Researcher: How does an antibody grip a surface where oily side chains sit among acidic ones, whose charges are costly to bury? The target is a bacterial carrier domain-containing protein, possibly just one domain of it.

Target sequence: MLEQIIKNYLVNTKGKDPALFEDPTLQVSALGLDSLDMVEMLFEIEDRCGFQLPDPTRYPQMSFRDMLADIEAAIREHNNGELPELSLEENK

Starting antibody Fv: VH: EVQLVESGGGLIQPGGSLRLSCAASGFTISDNRMSWVRQAPGKGLEWVSVIVYADIALYADSVKGRFTISRDNSKNTLYLQMNSLRAEDTAVYYCARNVLPSRKLVWGQGTTVTVSS VL: DIQLTQSPSFLSASVGDRVTITCRASQGNSRFLAWYQQKPGKAPKLLIYAADNLESGVPSRFSGSGSGTEFTLTISSLQPEDFATYYCLHVSYLLTFGLGTKVEIK

Modeller: Every structure and binding outcome here comes from a model rather than a measurement. H: and L: mark the antibody's heavy and light chains, unprefixed residues are the target's, and numbering is sequential along each chain.

Researcher: What happens with H:R33Y in CDR-H1 and L:F32R in CDR-L1?

Modeller: Predicted affinity rises, and this becomes the working design. H:R33 forms salt bridges with E46 and D47; tyrosine instead hydrogen-bonds to E46 and reaches Q52, still touching F43. L:F32 merely rests against D47, whereas arginine pairs with E44 and D47 and lies against F43. Both plausibly suit this mixed surface.

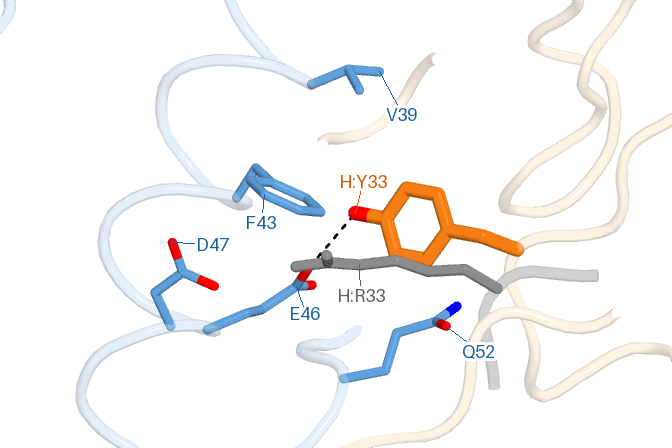
H:R33Y near F43, E46 and Q52, with the old side chain gray, the new orange and target residues blue. In every panel, a dashed line is a polar contact in that particular model; the description keeps to bonds found in a majority of the models.

Researcher: And H:Y53F in CDR-H2 with L:Y93F in CDR-L3?

Modeller: The mutant ranks lower. Removing the hydroxyls costs hydrogen bonds to E46 and E40, respectively, and both rings pack less widely. Either mutation could be responsible.

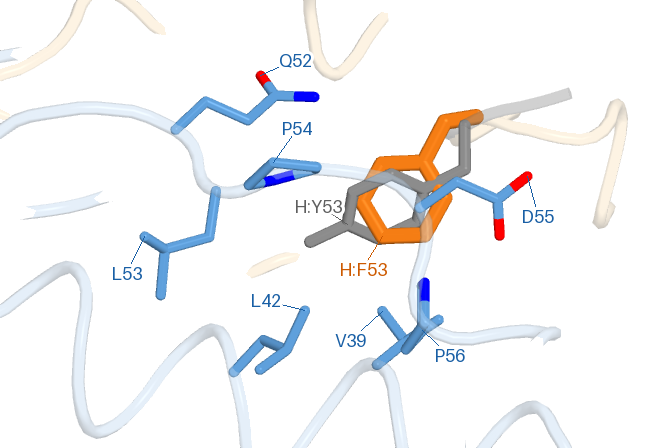
H:Y53F beside V39, D55 and P56.

Researcher: What about H:Y53W alone?

Modeller: Predicted affinity falls. Tryptophan bonds to the L53 backbone but gives up the E46 hydrogen bond and contact with V39 and L42, suggesting that tyrosine fits better.

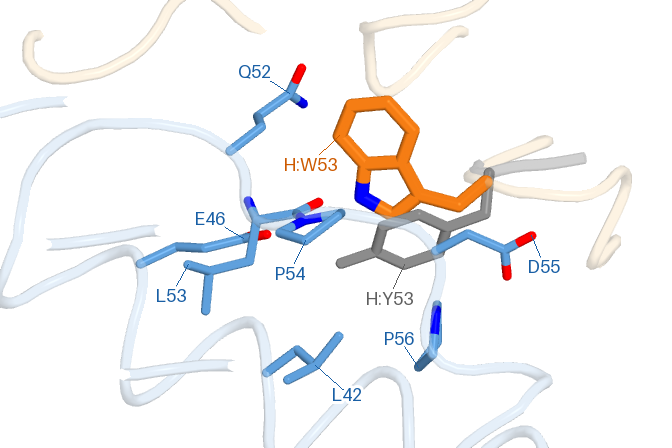
H:Y53W near E46, Q52 and L53.

Researcher: Suppose H:Y53F comes with L:R31E in CDR-L1?

Modeller: That ranks lower. Phenylalanine preserves the tyrosine's packing this time, and L:E31 meets K92, which the arginine only grazes. The missing E46 bond is a plausible cause, though not isolated.

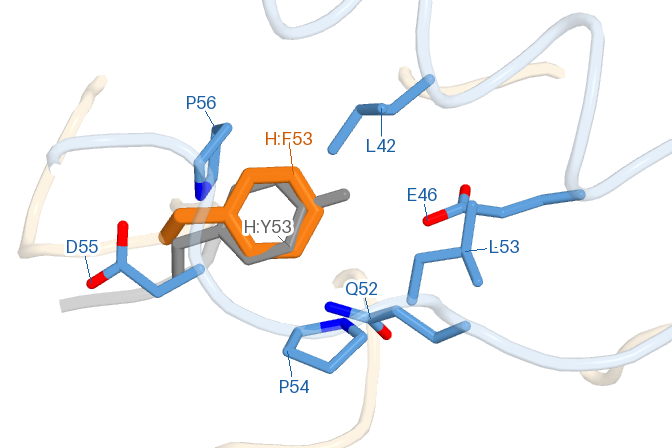
H:Y53F among L42, E46 and P56.

Researcher: How about H:Y33W with H:V52I in CDR-H2?

Modeller: Predicted affinity falls sharply. Isoleucine touches V39 as valine does, while tryptophan keeps F43 but trades the E46 hydrogen bond for one to Q52. L:Y93 also loses F43. Added bulk at either position may disturb the fit.

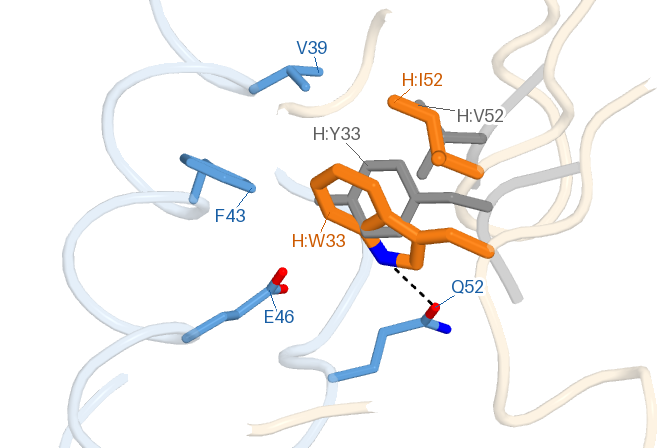
H:Y33W and H:V52I with V39, F43, E46 and Q52.

Researcher: What does L:S30R do in CDR-L1?

Modeller: It ranks lower. Serine's hydrogen bond to the K92 backbone gives way to salt bridges with E44 and D47. However, the arginine approaches the positive R48, and L:R32 already engages those acids, which may cancel the benefit.

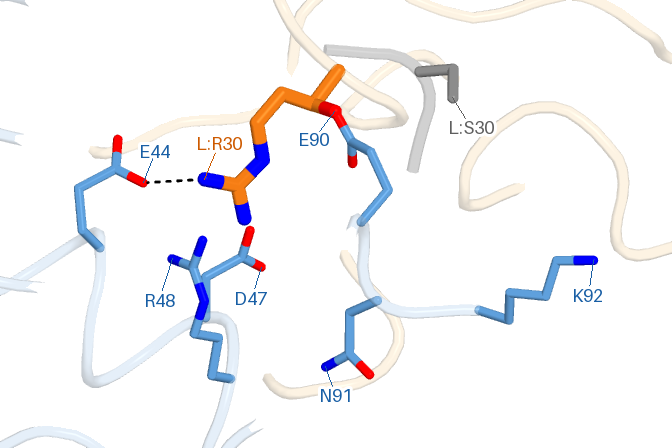
L:S30R near E44, D47, R48 and K92.

Researcher: And L:R32V?

Modeller: There is a large fall in predicted affinity. Arginine's contacts with F43, E44 and D47 give way to a valine that cannot be placed reliably. A short, neutral side chain cannot form those salt bridges, which probably explains the loss.

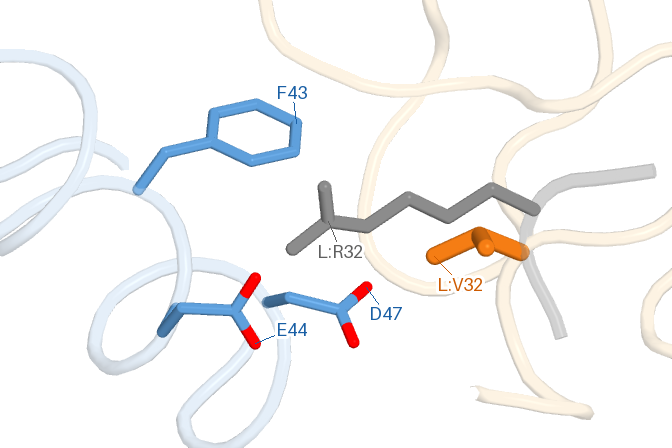
L:R32V with F43, E44 and D47.

Researcher: What about L:S92W in CDR-L3?

Modeller: The ranking is essentially unchanged. Tryptophan adds E40 to serine's contact with F43, apparently without net benefit, so serine stays.

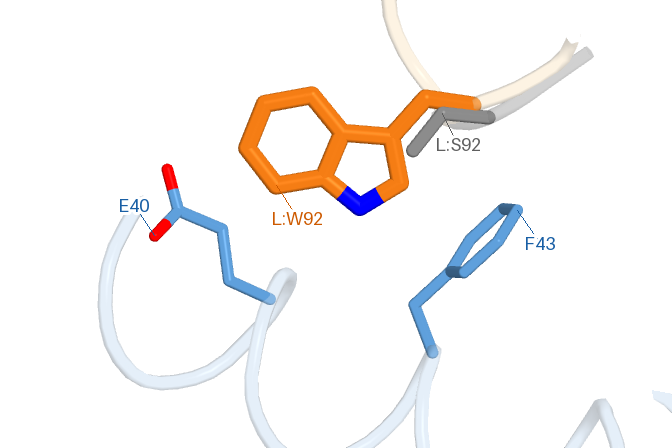
L:S92W beside E40 and F43.

Researcher: How do H:D31Q in CDR-H1 and H:L100N in CDR-H3 fare?

Modeller: Together they rank lower. Either residue at H:31 only brushes Q52. Leucine nestles against G50, F51 and Q52, whereas polar asparagine hardly reaches them, so lost packing is the likelier explanation.

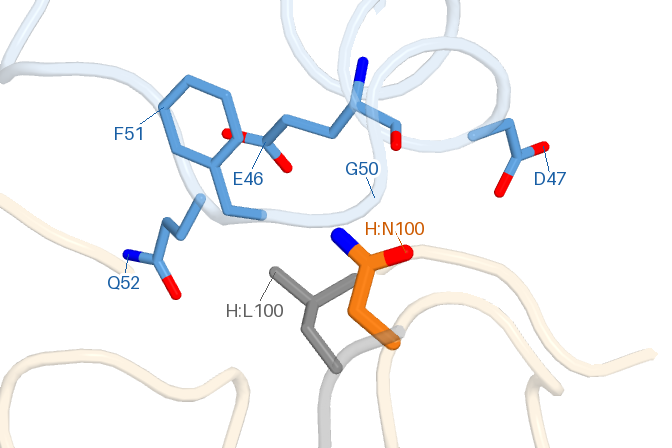
H:L100N near G50, F51 and Q52.

Researcher: And H:Y53P with H:L100R?

Modeller: Predicted affinity falls. Of tyrosine's broad contacts, proline retains only Q52. Arginine leaves the G50 to Q52 loop for F43 and a salt bridge with E46, which seemingly cannot repay the combined losses.

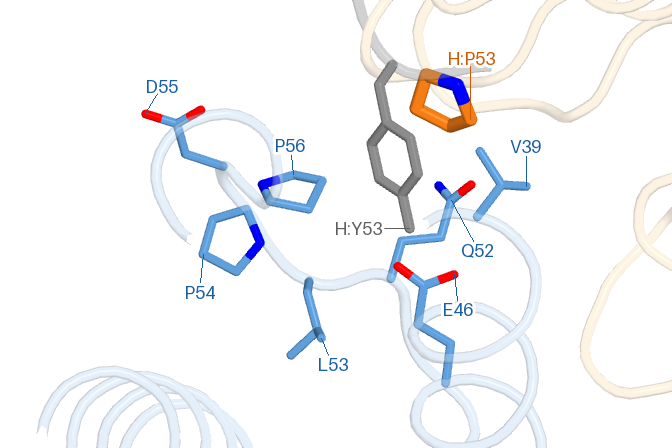
H:Y53P with V39, E46, Q52 and P56.

Researcher: What follows from H:N98Q in CDR-H3 plus L:S92M?

Modeller: Predicted affinity holds about level, and neither is kept. Glutamine meets F43 more fully than asparagine, and methionine adds E40, but H:Y53 exchanges its E46 bond for one to the L53 backbone. Gains and losses may balance.

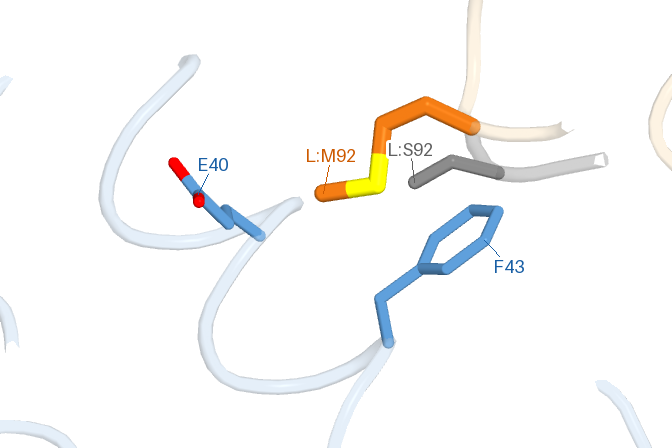
L:S92M beside E40 and F43.

Researcher: What about L:S30D with L:Y93N?

Modeller: This mutant ranks far lower. Aspartate loses serine's K92 bond and brings negative charge near E90. Asparagine keeps V39 but abandons tyrosine's contacts with L36, E40 and F43. The K92 bond also vanishes in mutants that rank level, so lost packing or the added charge seems more important.

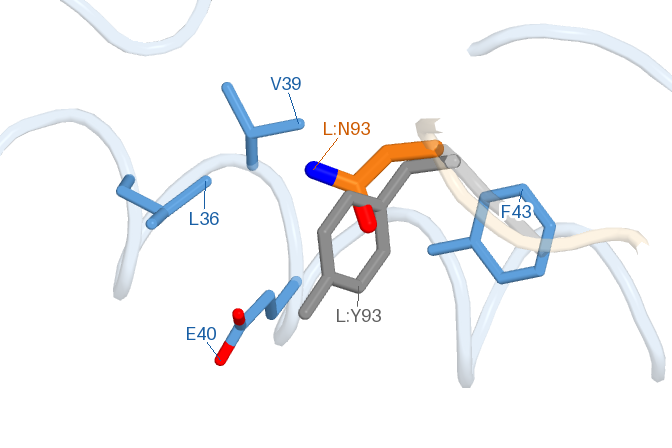
L:Y93N near L36, V39, E40 and F43.

Researcher: What if H:Y33R restores the starting residue?

Modeller: Predicted affinity falls. Arginine keeps F43 and forms a salt bridge with E46, but lacks tyrosine's packing against E46 and Q52. This isolates a preference for tyrosine, perhaps because its ring covers the surface while its hydroxyl satisfies the acid.

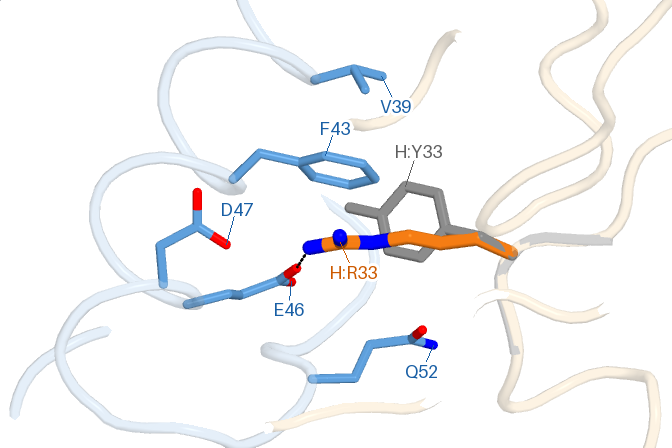
H:Y33R with F43, E46 and Q52.

Researcher: And L:R32F together with L:Y93P?

Modeller: The pair ranks lower. Phenylalanine touches N91 in place of arginine's F43 contact and salt bridges. Proline keeps V39, E40 and F43 but loses L36 and the E40 hydrogen bond. Given L:R32V, the missing salt bridges are a likely cause.

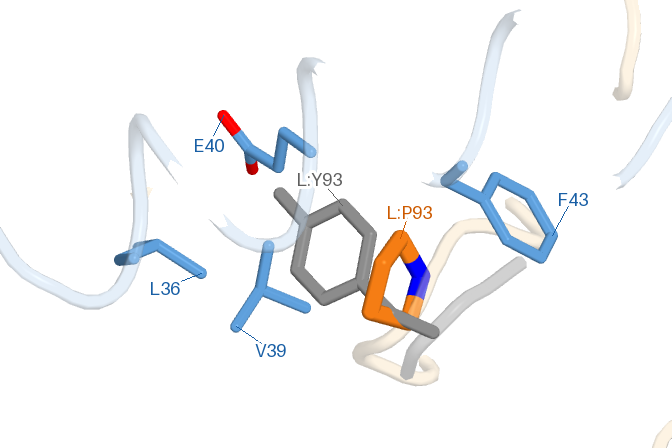
L:Y93P near L36, V39, E40 and F43.

Researcher: How does H:Y53W do alongside H:R103Y in CDR-H3?

Modeller: Predicted affinity falls. Tryptophan reaches M38 but loses the E46 bond and Q52. At H:103, salt bridges with E46 and D47 give way to a hydrogen bond to D47. Both mutations deprive E46 of partners, which may matter.

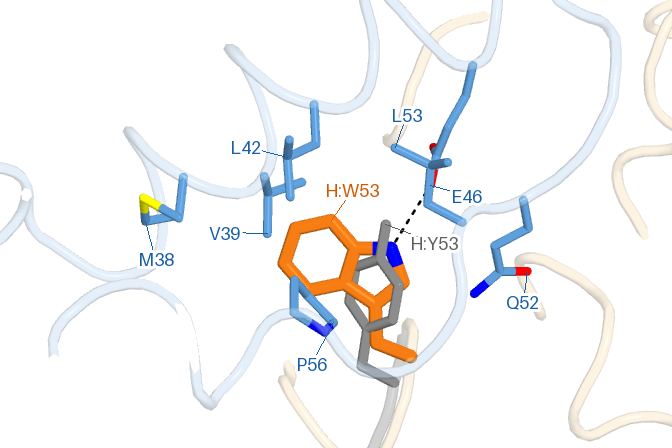
H:Y53W among M38, V39, L42 and E46.

Researcher: What about H:N32Y in CDR-H1 with H:L100I?

Modeller: It ranks lower. H:32 skims Q52 either way, while isoleucine keeps leucine's contacts and adds F43 and E46. Elsewhere, H:D55 nears the target's like-charged D55 and H:R103 leaves F43, but the contacts offer no clear explanation.

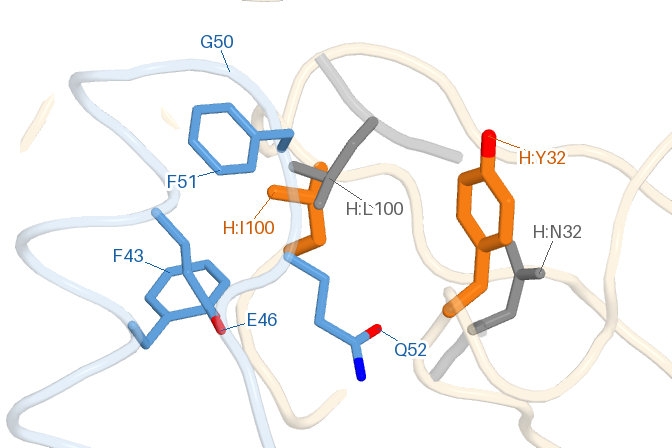
H:L100I and H:N32Y with F43, E46, F51 and Q52.

Researcher: And L:Y93P by itself?

Modeller: Predicted affinity rises, and proline joins the working design. It holds V39, E40 and F43 despite losing L36 and the E40 hydrogen bond, while the heavy chain gains contacts with E46, D55 and P56. Proline's rigidity may steady the loop. This also points to L:R32F as the liability in the earlier pairing.

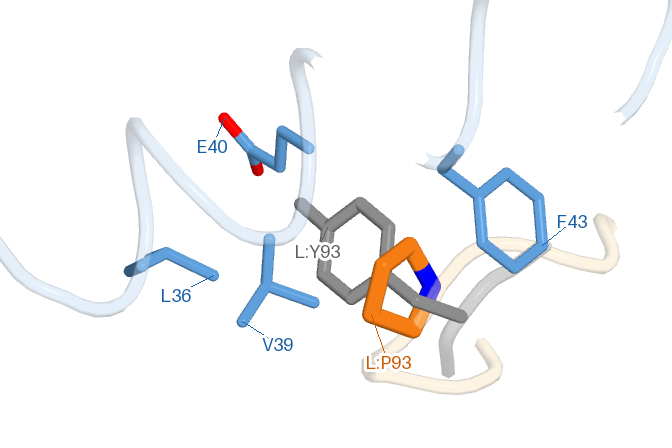
L:Y93P beside L36, V39, E40 and F43.

Researcher: What do H:L58F in CDR-H2 and L:V91R in CDR-L3 do?

Modeller: The mutant ranks higher, and both are kept. Phenylalanine extends leucine's L36 contact to S35 and V39. Where valine scarcely reaches F43, arginine forms a salt bridge with D47. Broader hydrophobic cover and charge pairing could each help; their shares are unknown.

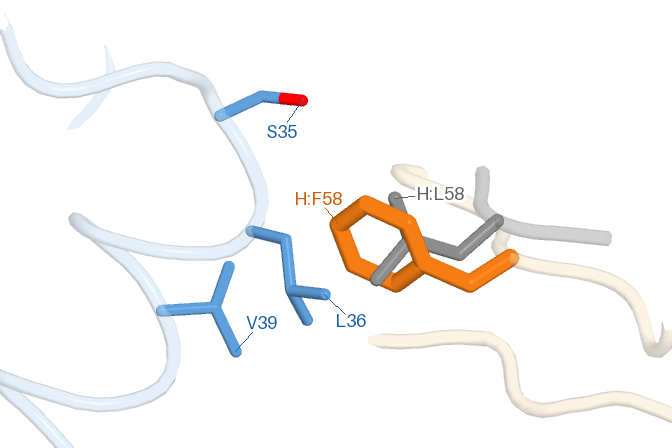
H:L58F with S35, L36 and V39.

Researcher: Which design ranks highest overall?

Modeller: The one carrying H:R33Y, H:L58F, L:F32R, L:V91R and L:Y93P. It ranks far above the start, with a confidently predicted interface.

Its sequence: VH: EVQLVESGGGLIQPGGSLRLSCAASGFTISDNYMSWVRQAPGKGLEWVSVIVYADIAFYADSVKGRFTISRDNSKNTLYLQMNSLRAEDTAVYYCARNVLPSRKLVWGQGTTVTVSS VL: DIQLTQSPSFLSASVGDRVTITCRASQGNSRRLAWYQQKPGKAPKLLIYAADNLESGVPSRFSGSGSGTEFTLTISSLQPEDFATYYCLHRSPLLTFGLGTKVEIK

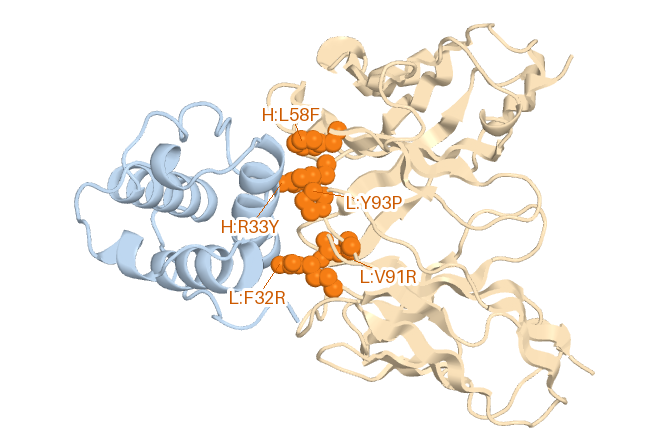
The final complex, with the target pale blue, the binder pale orange and side chains that differ from the start as orange spheres.

Researcher: So what does this target want from a binder?

Modeller: The predictions favor tyrosines at H:33 and H:53, combining ring packing with hydrogen bonds to E46, and arginine at L:32, lying against F43 and pairing with E44 and D47. They also favor proline at L:93 against V39, E40 and F43. Paired mutations give less direct support to leucine at H:100 against the G50 to Q52 loop, phenylalanine at H:58 over L36 and V39, and arginines at L:91 and H:103 near D47.

They disfavor replacing either heavy-chain tyrosine, removing the charge at L:32, or, less certainly, putting short polar residues at H:100 or L:93. Extra bulk at L:92 brings no evident gain. Even on this acidic surface, positive charge needs the right position: arginine at L:30 or H:33 makes salt bridges yet lowers predicted affinity.